Side-chain changes in a minibinder against a Bacillales immunity-domain protein

The starting design was a 73-residue minibinder, modeled with its second and third helices lying against several strands and a short helical stretch of its target, an Immunity MXAN-0049 protein domain-containing protein from Bacillales. All structures and effects on binding described here were computed, and none was tested by experiment.

Target sequence: MNYFILSQDERIASAVEPTGVFDVIRQEWLTTEYQDELDEAVIQFDIKQKKENDYLDFLDRPIPLYSNRLKTIIHKFAPKLFVKSVVLVDRERIKQDLYWLMILPRVNCLSEQSEFHRDGSLKRLVLDPDKIGRHTIFQIEGIREPYIIIDLRLAEALLRRDFFGIRLKKVEQAGRRMSHAHD

Starting binder sequence: MSELDEEKERILDELEDLFDAPALLVVEAVLDEMQRTGKEPKNAFKIYEKTPEGKELMKKLREYQKKIEKASR

On the binder's second helix, V26 rested against target V87, Q96, D97 and L98, while L25 and A29 also met L98. Binder E33 and R36 formed salt bridges with target K84 and D39, respectively. Binder N43 and A44 made backbone hydrogen bonds to target Q44 and Q96. On the third helix, I47 lay among target V89, R91, I94, K95 and Q96, and Y48 leaned on I94. Each round altered the best design so far, called the template, and was judged against it.

The first change, V26→R, was predicted to make the binder hold the target far more weakly. Valine had fitted against target V87 and L98, whereas the arginine variant could not be placed with confidence. A long, charged side chain probably suited this partly nonpolar site poorly.

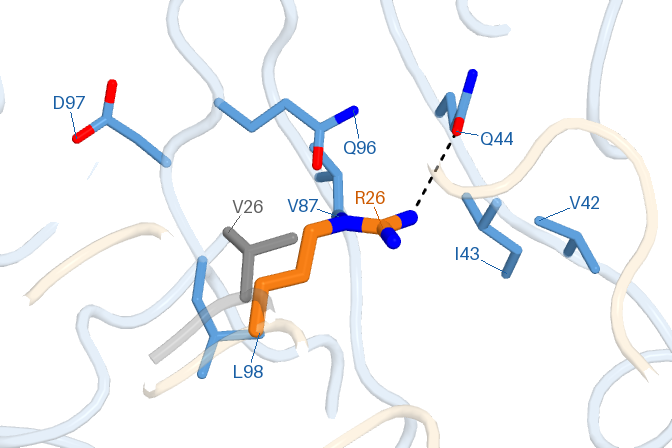
V26→R near target V87, Q96, D97 and L98, with the old side chain in gray, the new one in orange and target residues in blue. In every panel, a dashed line is a polar contact in that particular model; the text counts only contacts that most of the models share.

With V26→K introduced, predicted affinity fell sharply. No reliable binding arrangement emerged to replace the valine's packing. Lysine is slimmer than arginine, but it presumably posed the same problem of extra length and a charge that is costly to remove from water.

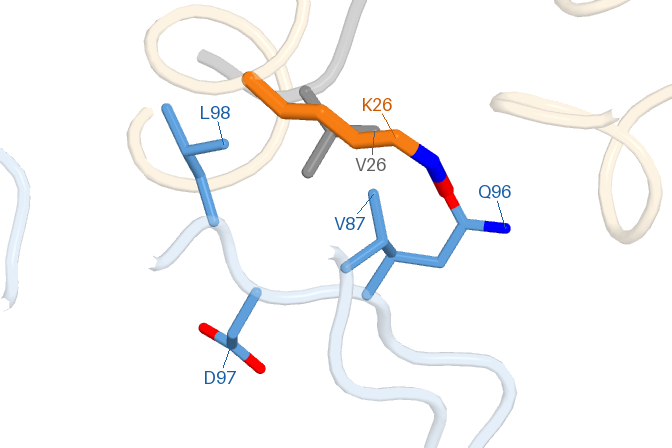
V26→K beside target V87, Q96, D97 and L98.

The modeled interaction between the target and the A23→N + I47→Y variant suffered greatly. Binder A23 had only grazed target Q96, while I47 had packed broadly across the patch around V89 and I94. The variant's placement was uncertain. Crowding by the tyrosine ring was a plausible cause, although neither change was tried alone.

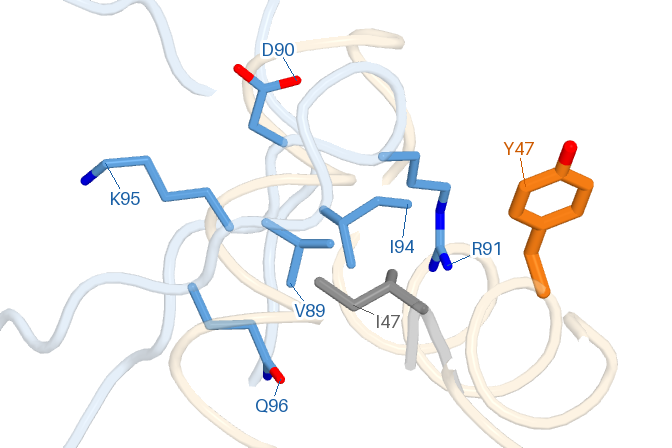
I47→Y, overlaid on the template's pose, among target V89, R91, I94, K95 and Q96.

The model suggested that K50→D left affinity much higher than before. This binder loop position made no lasting contact with the target as either lysine or aspartate, so contacts did not explain the gain. The charge reversal may have acted through longer-range electrostatics or the shape of the loop. The variant became the template.

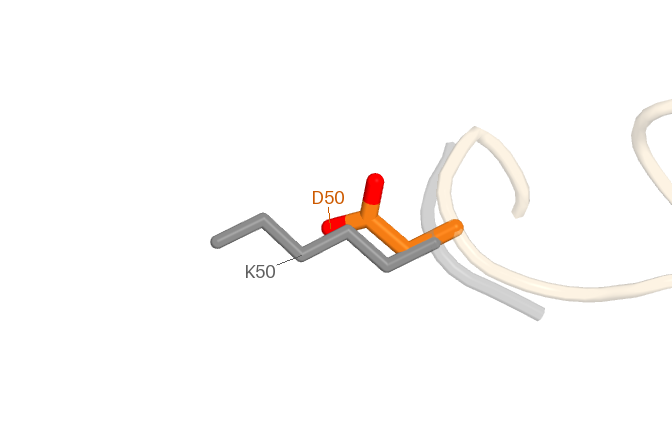
K50→D, with no target residue near enough to be drawn.

Where E33→Q was made, the binder's predicted affinity climbed. The salt bridge from this second-helix position to target K84 gave way to a hydrogen bond, and glutamine also bonded to the backbone of target E40 and A41. Elsewhere, binder K39 gained a salt bridge with target E40. An amide can donate hydrogen bonds as well as accept them, which probably matched this site better than a carboxylate did. Q33 joined D50 in the template.

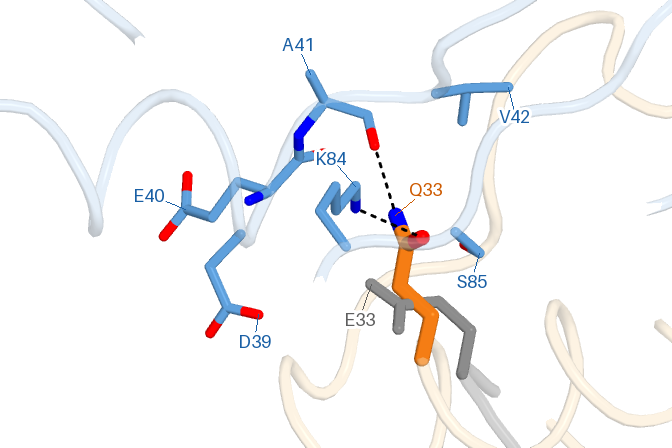
E33→Q beside target D39, E40, A41 and K84.

The pair T37→S + Y48→F made the binder a weaker partner in the model. On the second helix, T37 had rested on target E40. Serine, a methyl group smaller, lost that contact, and the salt bridge from binder K39 also disappeared. F48 still met target I94 and Q96, as tyrosine did in the template. The visible losses lay near position 37, but removal of the tyrosine hydroxyl could also have mattered.

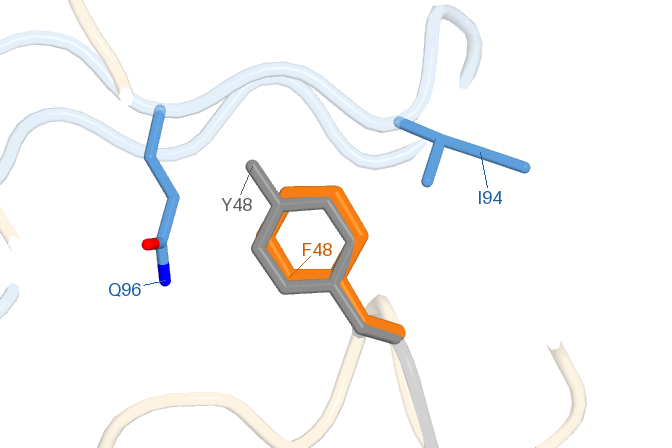
Y48→F beside target I94 and Q96.

With Q33→E + I47→K introduced, computed affinity dropped steeply. The changes removed the amide that had bonded to the target backbone and put a charge where isoleucine had met target V89 and I94. No dependable pose was found. Since earlier designs had docked with E33, the lysine was the likelier reason for that failure.

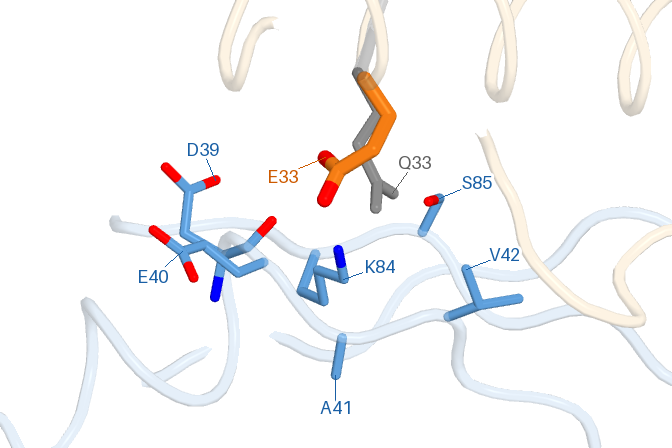
Q33→E, overlaid on the template's pose, near target E40, A41 and K84.

The predicted interaction between the target and the V26→I variant suffered badly. Isoleucine touched the same target residues as valine, and binder A44 gained a backbone hydrogen bond to target Q44. However, binder L25 lost contact with target L98, and binder Y48 came away from target I94 and Q96. A single added carbon apparently shifted the seating of both helices, suggesting that this site had little room to spare.

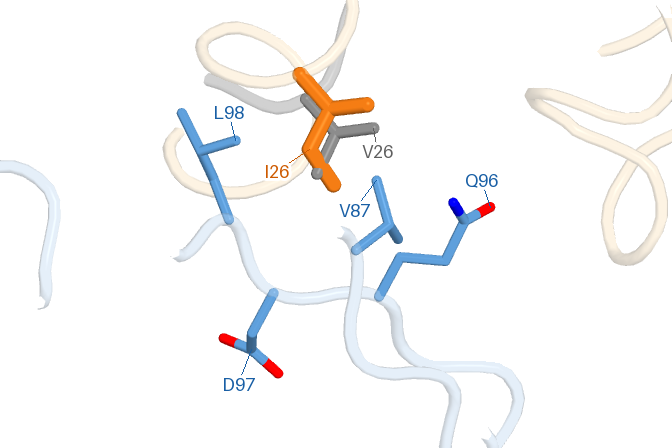
V26→I beside target V87, Q96, D97 and L98.

The model indicated that I47→M + Y48→F left affinity far lower than before. Methionine kept most of the isoleucine's neighbors but lost target R91, while phenylalanine stayed on target I94 and Q96. So modest a difference hardly explained the size of the loss. Flexible methionine may have filled the site less snugly than branched isoleucine, though its effect was not separated from that of F48.

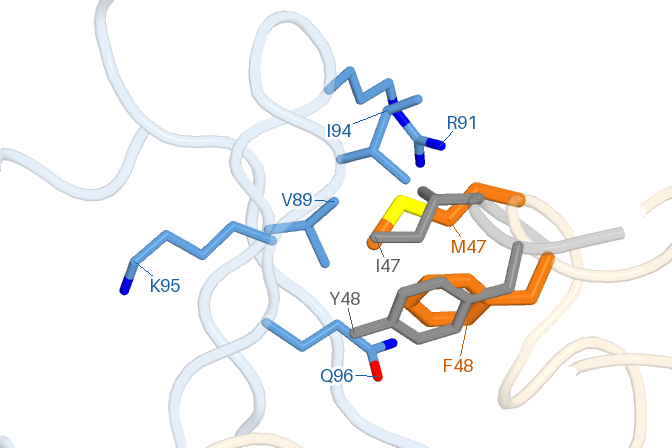
I47→M + Y48→F among target V89, R91, I94, K95 and Q96.

Where P22→W + A44→Y was made, expected affinity plunged. Binder P22, on the second helix, had only brushed target Q96 and D97, and binder A44 had held its backbone within bonding distance of Q96. With two large rings in their place, the binder found no convincing position. Either ring might have prevented a close approach.

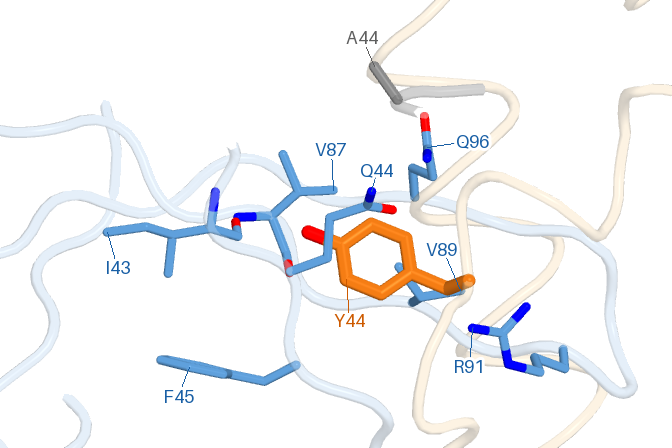
A44→Y, overlaid on the template's pose, near target Q44, F45, V87, V89 and Q96.

The combination L25→M + Y48→N was predicted to make binding much weaker. In the template, L25 had lain against target N68 and L98, and Y48 against target I94 and Q96. The variant's contacts could not be reliably assigned. Small, polar asparagine probably failed to replace the ring's broad surface, but the methionine may have contributed.

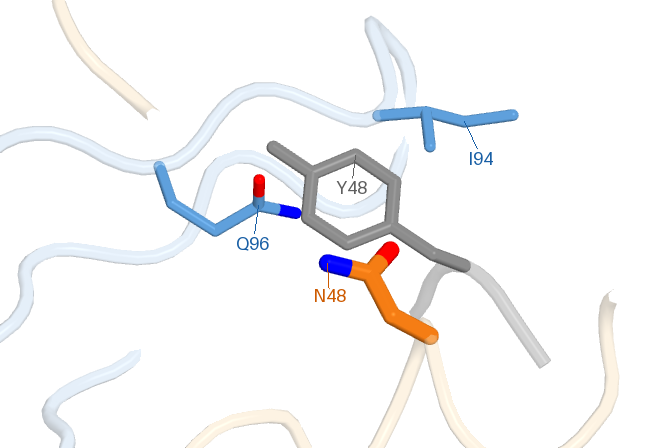
Y48→N beside target I94 and Q96.

With Y48→D introduced alone, modeled affinity fell a long way. The ring that had covered target I94 and Q96 was gone, and the complex no longer had a well-defined arrangement. This implied that position 48 mattered in its own right, a short carboxylate being a poor partner for the hydrocarbon surface of I94.

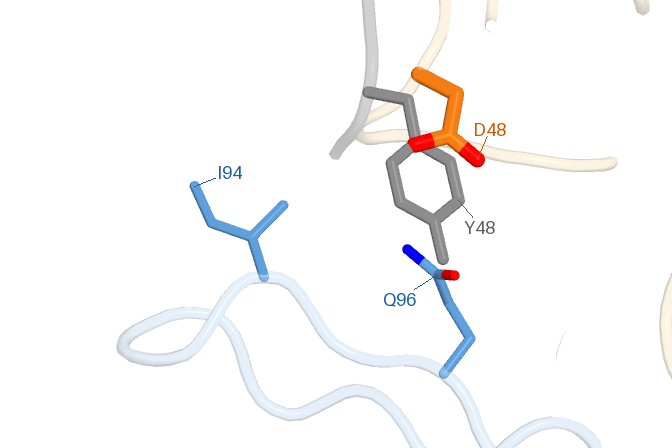
Y48→D beside target I94 and Q96.

The computed interaction between the target and the V26→Y + A44→L variant suffered severely. Both changes enlarged binder residues that had sat close to target Q96, and no trustworthy pose resulted. Given the response to isoleucine at position 26, tyrosine might have sufficed to crowd the interface, leaving the leucine's share unknown.

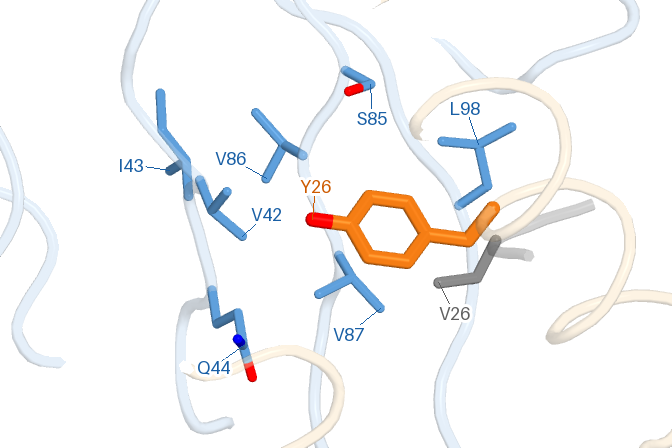
V26→Y near target V42, I43, Q44, V87 and L98.

The model suggested that P41→V left affinity about where it was. Both proline and valine at this binder loop position touched target V42, so either compact nonpolar side chain seemed adequate. The template kept its proline.

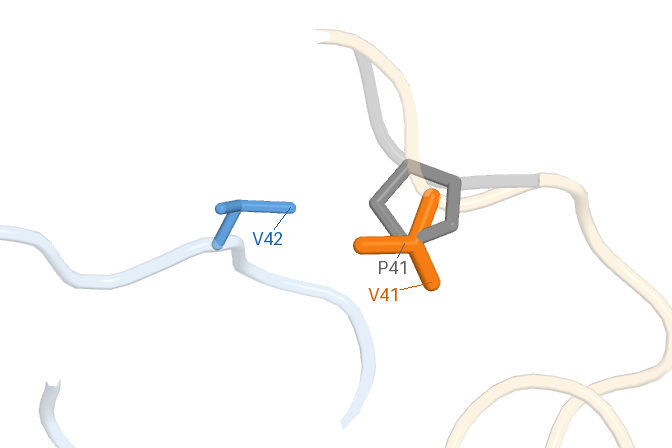
P41→V beside target V42.

Where L25→E + E40→D was made in the binder, predicted affinity rose. Glutamate retained the leucine's contacts with target N68 and L98, perhaps packing through its methylene groups while its charge stayed in water. Binder position 40, in a loop, had no persistent target contact before or after. The contacts did not account for the gain, and neither change could be credited alone. Both entered the template.

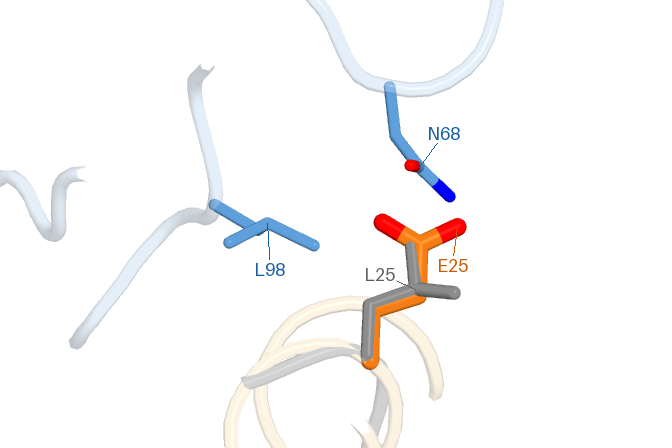
L25→E beside target N68 and L98.

The pair A44→V + Y48→L made the binder hold the target less well in the model. In the current template, A44 made backbone hydrogen bonds to target Q44 and Q96, and valine kept only the latter. L48 scarcely reached target I94 and Q96. Farther away, binder Q33 and T37 both lost their contacts with target E40. Added bulk at position 44, loss of the ring at 48, or both may have tilted the binder.

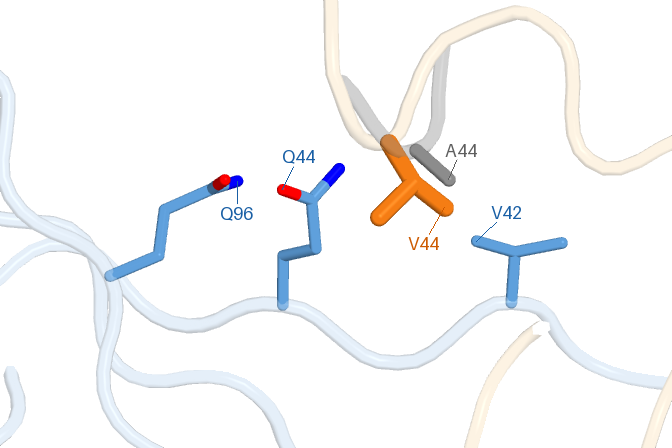
A44→V beside target V42, Q44 and Q96.

The best design overall carried L25→E + E33→Q + E40→D + K50→D. Its interface was modeled with confidence, and it was predicted to bind far better than the starting design.

Final binder sequence: MSELDEEKERILDELEDLFDAPALEVVEAVLDQMQRTGKDPKNAFKIYEDTPEGKELMKKLREYQKKIEKASR

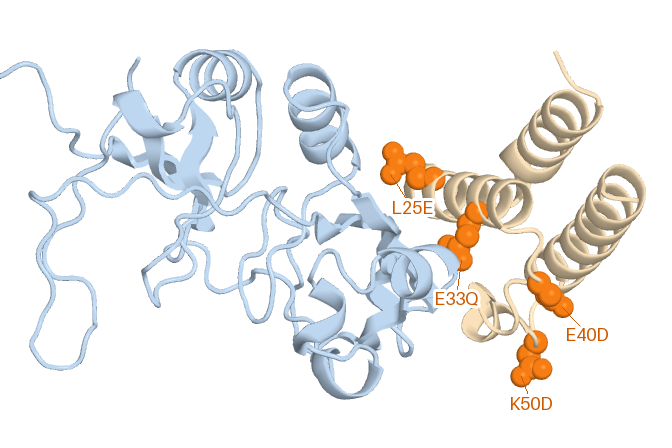
The whole final complex, with the target in pale blue, the binder in pale orange and side chains that differ from the start as orange spheres.

For this target, the predictions favored a closely fitted nonpolar center: binder V26 against target V87 and L98, branched I47 against target V89 and I94, and the Y48 ring over target I94 and Q96. Beside these, they favored keeping a small alanine at binder position 44, its backbone bonded to target Q44 and Q96. At the polar edge, they preferred a neutral amide at binder position 33, linking target K84 with the backbone of E40 and A41, while binder R36 and T37 stayed on target D39 and E40. Acidic residues were favored at binder position 50 and, as a pair, at 25 and 40, though contacts offered no reason. The changes to avoid, by these predictions, were charge or even slight extra bulk at position 26 and loss of the ring at 48, along with enlarging A44 or replacing I47, both of which were judged only alongside other changes.